# Side-chain swaps in a minibinder for holo-[acyl-carrier-protein] synthase

Target, holo-[acyl-carrier-protein] synthase from Chloroflexota: MTNAIGVDIIENHRIELAIQKHGSRFLNRVFTSQELQYCKGRIPSLAVRWAAKESVGKAFGTGISGISFTDIEVVCDEHGKPFIVLHGNAKRLASEKGFNTVHVSLSHTRETSIAFVVID

Starting binder, 66 residues: SKAAEEVEALFKKMIKIAFKFVRKHPHPTKKDIKELEKEIMPYAKEIAKARGGNPNGNVKVLVSVV

Modelled complex:
């Protein structure tokens, strides 16, 4: 059994710039409606979710190629603990690769977001 | 949830390492990123082991800084 780990570190300002340049087109391409509703426009919350999606792609070994960012959804439980829900092509790819569970750890400051993903 | 607590502690250690790296290297080189990968690899292997993985199995760590 192969364990896969992805890590992504992003400056929060990079997400802010993408929103300034592309607006709702960027937001809807990257985030589900539930993620947007949860984040309420907070840049660090958006940035860390972007990092999580990128980290999943790294752990798959393919990057995001062939899957949609919205196929990798960050959901928070009632205590704010994040977990990953895979949809569409990301779910199918995870099945094909024999990946059972996607685990995530998210952290951010005002300036920087970090995501770690472990797939087993 | 003992295994879950161990995994959380390991993630926290890797997060601390990553934030220290960001503060120390605002414009990291490829060499800097490889050193970060080396620093987090032992914790990544412990996470894989704690989650019932093969202790001799392949662990890939891919890091990007954007």

The site lies mostly on the target's β-strands. Two binder helices cover a surface that includes target Ile114, Phe116 and Val118, while a binder loop and strand pair with the target's backbone from Asn3 to Glu11. All structures and changes in binding described here are computed, not measured.

Each design is compared with the parent sequence, meaning the best one so far. Swaps carry forward only where stated.

## The helices and the neighbouring strand

Binder Phe11, in the first helix, rests against target Ser105, Phe116 and Val118. What does F11Y do?

Prediction: Predicted affinity is about the same. Tyrosine touches the same residues, so its ring probably does the same job and the hydroxyl adds little.

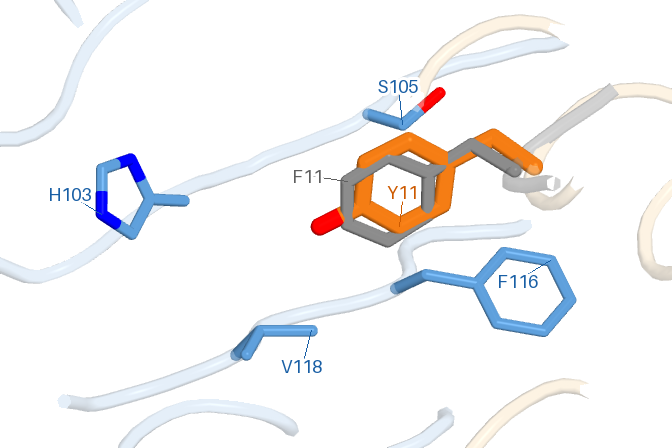
F11Y, with the old side chain gray, the new one orange, and target His103, Ser105, Phe116 and Val118 blue. Here and below, any dashes link polar atoms that lie close in one sampled model; the discussion ignores those that don't recur across predictions.

Binder Glu8, in the same helix, only grazes target Lys81. How does E8D fare?

Prediction: The predicted effect is neutral. Asp8 forms a salt bridge with Lys81, but pairing the charges may only just repay the cost of taking water away from them.

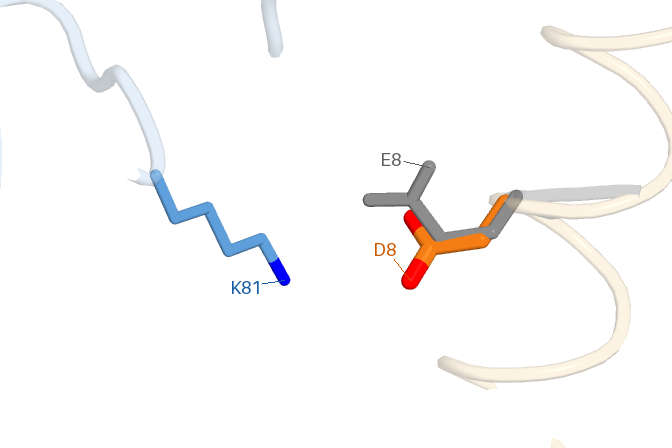
E8D beside target Lys81.

On the binder strand, Leu62 pairs with the backbone of target Val7 and leans on Lys58. What follows from L62E?

Prediction: Predicted affinity hardly moves. Glu62 keeps both contacts and adds a backbone hydrogen bond to target Ile5, without forming a salt bridge to Lys58. This position seems to work mainly through its backbone.

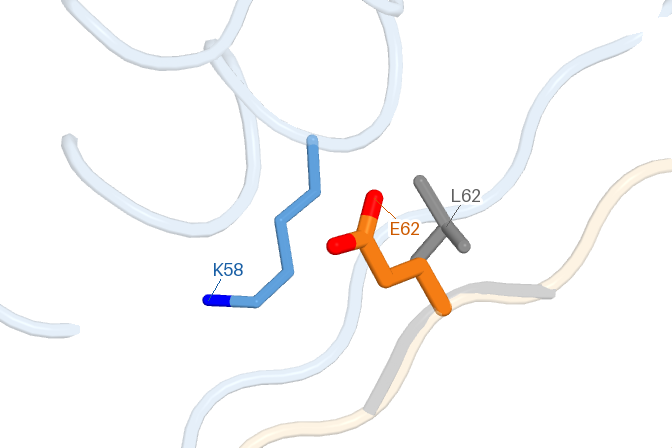
L62E beside target Lys58.

Binder Arg51, in the second helix, hydrogen-bonds to target His103 and forms a salt bridge with Asp120. What happens with R51Q?

Prediction: There is little change in predicted affinity. The modelled pose is too uncertain to assign contacts to Gln51, but the result suggests that arginine's charge brings little net benefit.

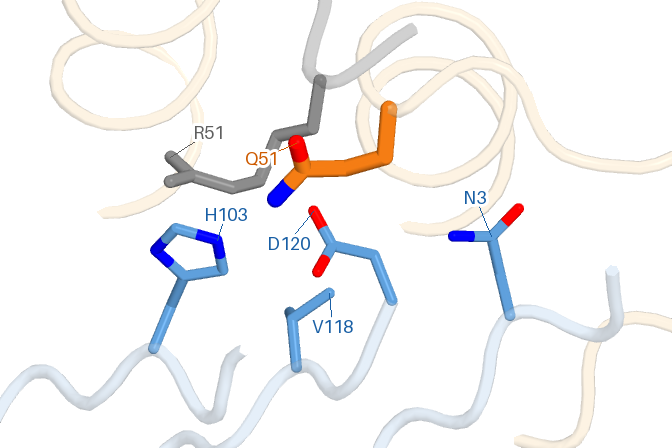
R51Q with target Asn3, His103, Val118 and Asp120.

## The strand tip and the loop

Binder Val65 touches target Ile9. Its neighbour Val66 pairs with the backbone of target Ile9 and Glu11 and lies against Ile10 and Arg14. How does V65I+V66H compare?

Prediction: Predicted affinity is higher, and this design becomes the parent sequence. Ile65 still touches Ile9. His66 keeps the backbone bonds and Ile10, exchanges Arg14 for target Trp50, and hydrogen-bonds to target Asp8. Binder Ser64 loses its own bond to Asp8, while binder Lys60 and Leu62 gain backbone bonds. A polar ring plausibly suits a spot with both an acid and an aromatic residue, though this design alone cannot separate the swaps.

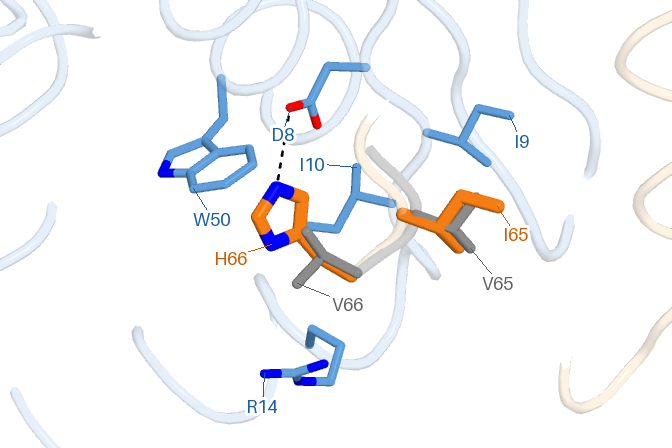
V65I+V66H with target Asp8, Ile9, Ile10, Arg14 and Trp50.

In the binder loop, Asn58 makes a backbone bond with target Asn3, while binder His66 engages target Asp8 and Trp50. What does N58I+H66Q do?

Prediction: The predicted effect is strongly negative. No reliable pose emerges. Losing the histidine ring or forcing a branched residue into the loop could each be responsible.

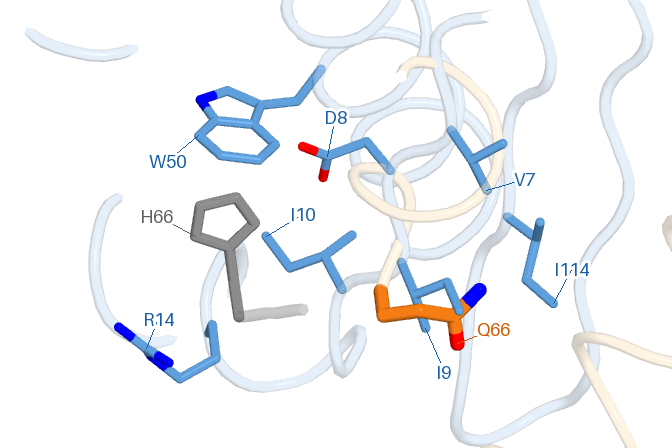
H66Q, laid onto the earlier design's pose, with target Asp8, Ile10, Arg14 and Trp50.

## The helical face and the loop

Binder Phe11 now touches target His103 as well as Ser105, Phe116 and Val118. What is the effect of F11V?

Prediction: Predicted affinity stays roughly level. Val11 only brushes Ser105. Binder Ser64 regains its bond to target Asp8, while binder Arg51 loses packing against target Asp120 and binder Asn58 loses its backbone bond. These contacts do not explain why removing the ring costs so little.

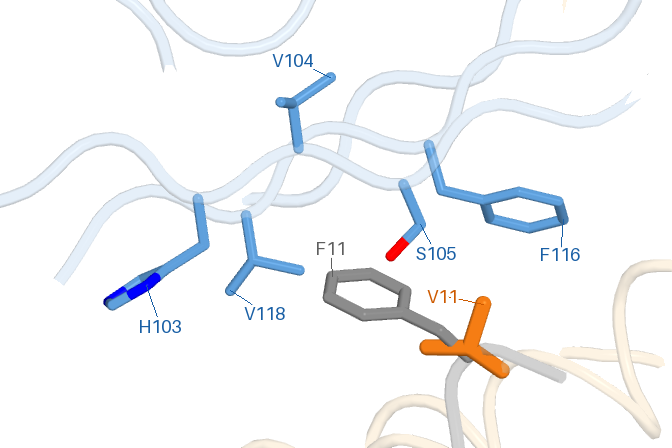
F11V with target His103, Val104, Ser105, Phe116 and Val118.

Binder Phe19, in the first helix, nestles among target Ser107, His108, Thr109, Thr112 and Ile114, and binder Arg51 holds target His103 and Asp120. How does F19S+R51Y fare?

Prediction: Predicted affinity is far lower, and neither new side chain can be placed reliably. Serine is probably too small to replace the ring's broad packing, but tyrosine may also fit poorly at position 51, so the blame cannot be assigned.

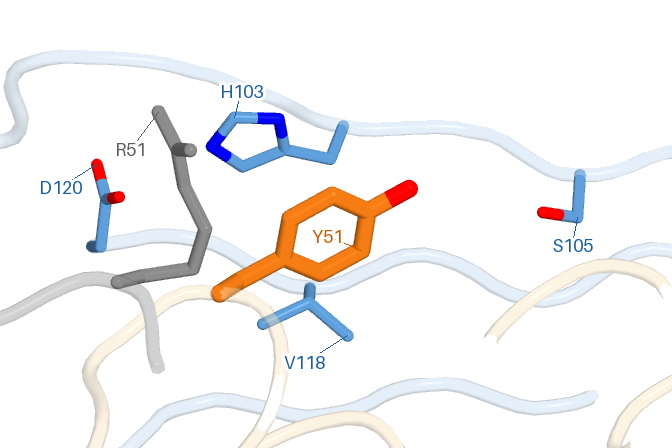
R51Y with target His103, Ser105, Val118 and Asp120.

Binder Asn58 meets target Asn3 through the backbone. What happens with N58A alone?

Prediction: The predicted effect is negligible. Ala58 makes only glancing contact with target Thr2 and Asn3, which suggests that the interface depends little on asparagine here.

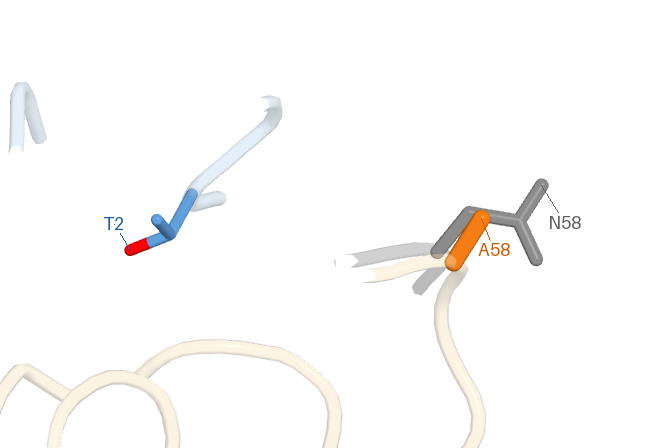
N58A beside target Thr2.

Binder Arg51 still has its hydrogen bond to target His103 and its salt bridge to Asp120. What does R51L do?

Prediction: The predicted effect is positive, and Leu51 joins the parent sequence. Leucine gives up both polar bonds but lies against His103, Asp120 and now target Val118. It probably extends the nonpolar contact without the cost of partly burying a charge.

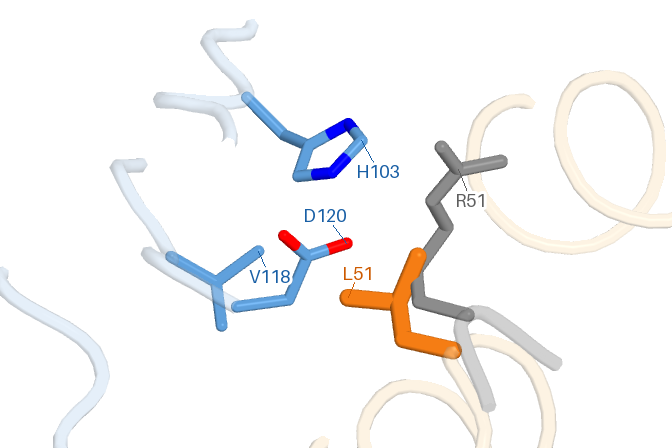
R51L with target His103, Val118 and Asp120.

Binder Phe11 continues to cover target His103, Ser105, Phe116 and Val118. How does F11L compare?

Prediction: This design matches the parent sequence in predicted affinity, or nearly so. Leu11 keeps those contacts and adds target Val104, while other helix contacts come and go. With tyrosine, valine and leucine all tolerated, the position appears not to need a ring.

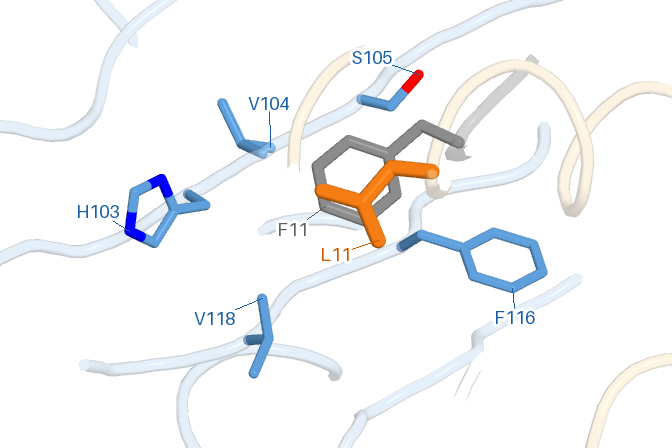
F11L with target His103, Val104, Ser105, Phe116 and Val118.

## Around target Ile9 and Lys81

Ile65 on the binder strand sits against target Ile9. What follows from I65V, which restores the starting residue?

Prediction: Predicted affinity is higher, and Val65 is carried forward. It still touches Ile9, and binder Phe11 gains contact with target Val104, so the local contacts offer no clear reason. The result does suggest that His66 accounts for the advantage of V65I+V66H.

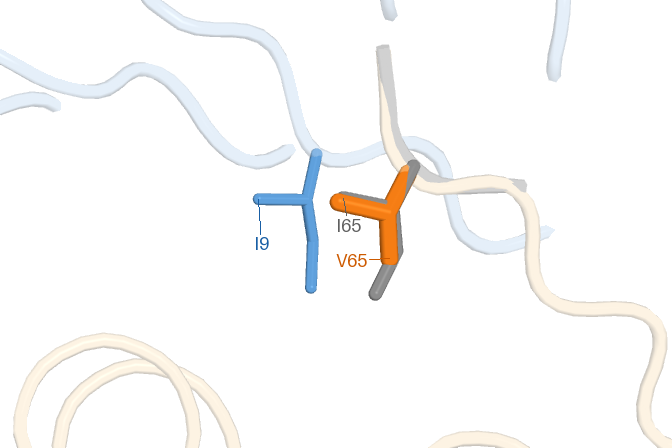
I65V beside target Ile9.

In the current parent sequence, binder Glu8 forms a salt bridge with target Lys81. What is the effect of E8Q?

Prediction: The swap has a positive predicted effect and is kept. Gln8 trades the salt bridge for a hydrogen bond to the backbone of target Val104. Binder Val7, Phe11 and Val59 gain contacts with target His103, Val117 and Asn3, respectively, while binder Ala44 leaves target Ile5. A neutral amide bonded to backbone may seat the helix better than an acid paired with a flexible lysine, which also fits the neutral result for E8D.

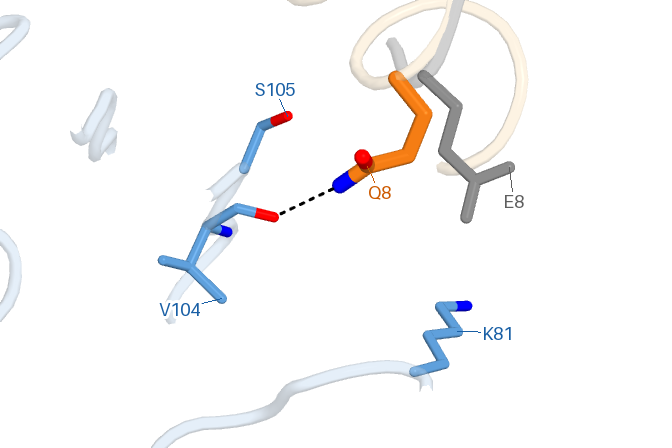
E8Q with target Lys81, Val104 and Ser105.

## The paired strands and the adjoining helices

Mid-strand, binder Val63 touches target Val7. Binder Ser64 pairs with the backbone of target Val7 and Ile9 and hydrogen-bonds to Lys58. How does V63W+S64L fare?

Prediction: Predicted affinity is much lower, and the pose is uncertain. Both swaps add bulk and leucine lacks serine's hydroxyl, so either might disturb the strand pairing.

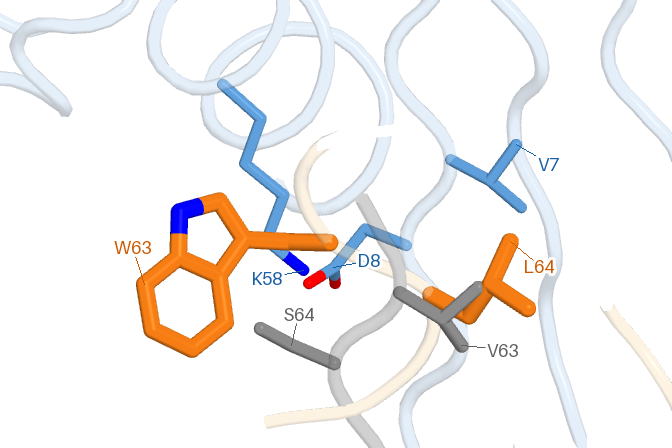
V63W+S64L with target Val7, Asp8 and Lys58.

Binder Ala48, in the second helix, lightly contacts target Asn3, and binder Val63 rests on target Val7. What does A48Q+V63D do?

Prediction: The predicted effect is large and negative, with no dependable pose to inspect. Aspartate is a poor strand former and would put a charge against a nonpolar residue, while glutamine may be crowded where alanine fits. Either could account for the loss.

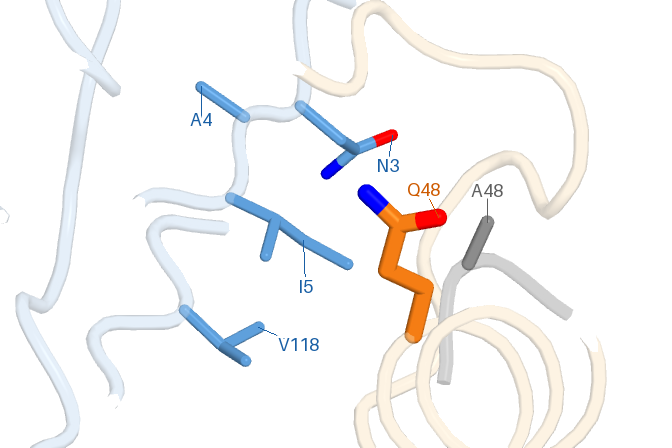
A48Q with target Asn3, Ala4, Ile5 and Val118.

Binder Leu51 lies against target His103, Val118 and Asp120. What happens with L51K?

Prediction: The result is a far lower predicted affinity. Lys51 hydrogen-bonds to His103 and touches Asp120, but it forms no salt bridge and loses Val118. Binder Gln8 and Phe11 also lose their contacts with target Val104. As with arginine, a charged tip seems a poor substitute for nonpolar packing here.

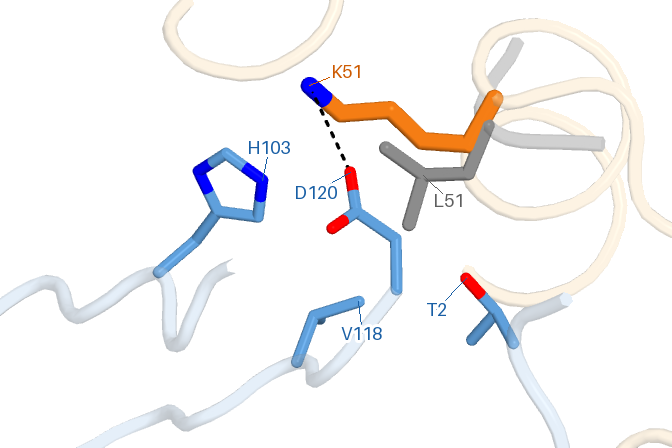
L51K with target Thr2, His103, Val118 and Asp120.

Lys60 on the binder strand touches target Thr2 and pairs with the backbone of Asn3 and Ile5. How does K60Q compare?

Prediction: Predicted affinity is essentially unchanged. Gln60 touches target Ala4 in place of Thr2 and keeps the backbone bonds, which probably matter more than the side chain.

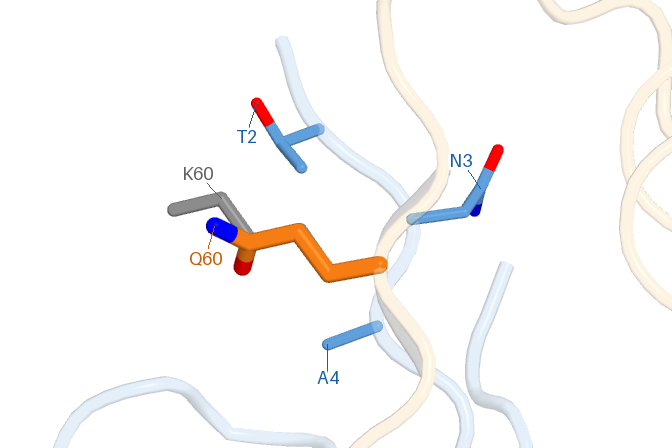
K60Q with target Thr2, Asn3 and Ala4.

Binder Ala18, in the first helix, sits against target Ile114 and Phe116. Binder His66 bonds to target Asp8 and touches Ile10 and Trp50. What follows from A18D+H66D?

Prediction: Predicted affinity is sharply lower. Asp18 places a charge against nonpolar target Ile9, Ile114 and Phe116. Asp66 lies close to the like charge of target Asp8 and loses Trp50 and the backbone bond to target Glu11, though its backbone gains a bond to target Arg14. Charge burial and repulsion are both plausible causes, and their shares are unknown.

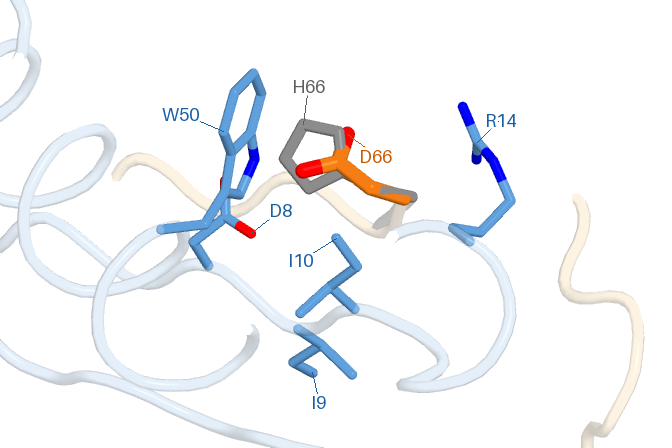
H66D with target Asp8, Ile9, Ile10, Arg14 and Trp50.

## The whole interface

The best design carries E8Q+R51L+V66H, and its predicted affinity is far higher than that of the starting binder. Its interface is modelled with confidence.

Final binder: SKAAEEVQALFKKMIKIAFKFVRKHPHPTKKDIKELEKEIMPYAKEIAKALGGNPNGNVKVLVSVH

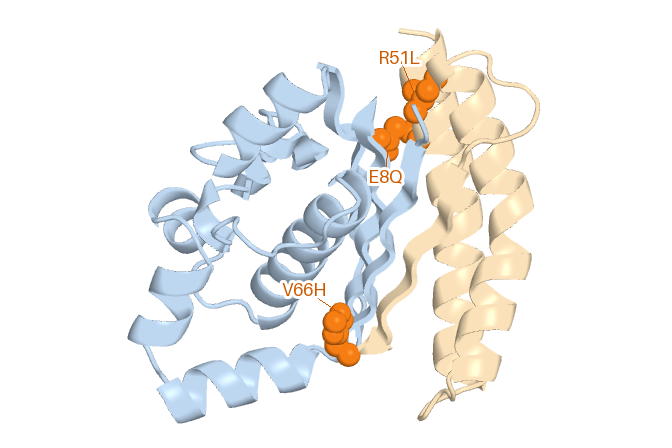
The final complex, with the target pale blue, the binder pale orange and the side chains changed by E8Q+R51L+V66H as orange spheres.

The predictions favor a binder that pairs with the target's backbone from Asn3 to Glu11 through binder positions 58, 60, 62, 64 and 66. Positions 58, 60 and 62 each tolerate a different side chain. At the tip, valine is preferred to isoleucine at 65, and histidine at 66 appears to suit target Asp8 and Trp50.

On the helices, the predictions favor nonpolar cover for target Ile114, Phe116 and Val118, supplied by binder Phe11, Met14, Ile15, Ala18, Phe19, Ile47 and Leu51. Position 11 accepts several sizes. Leucine at 51 is preferred to arginine or lysine, and glutamine at 8 to glutamate, even at the price of salt bridges.

The changes to avoid are lysine at binder position 51 and, more tentatively, those seen only in pairs: aspartate at 18, 63 or 66, added bulk at 48, 63 or 64, serine at 19, tyrosine at 51, isoleucine at 58 and glutamine at 66.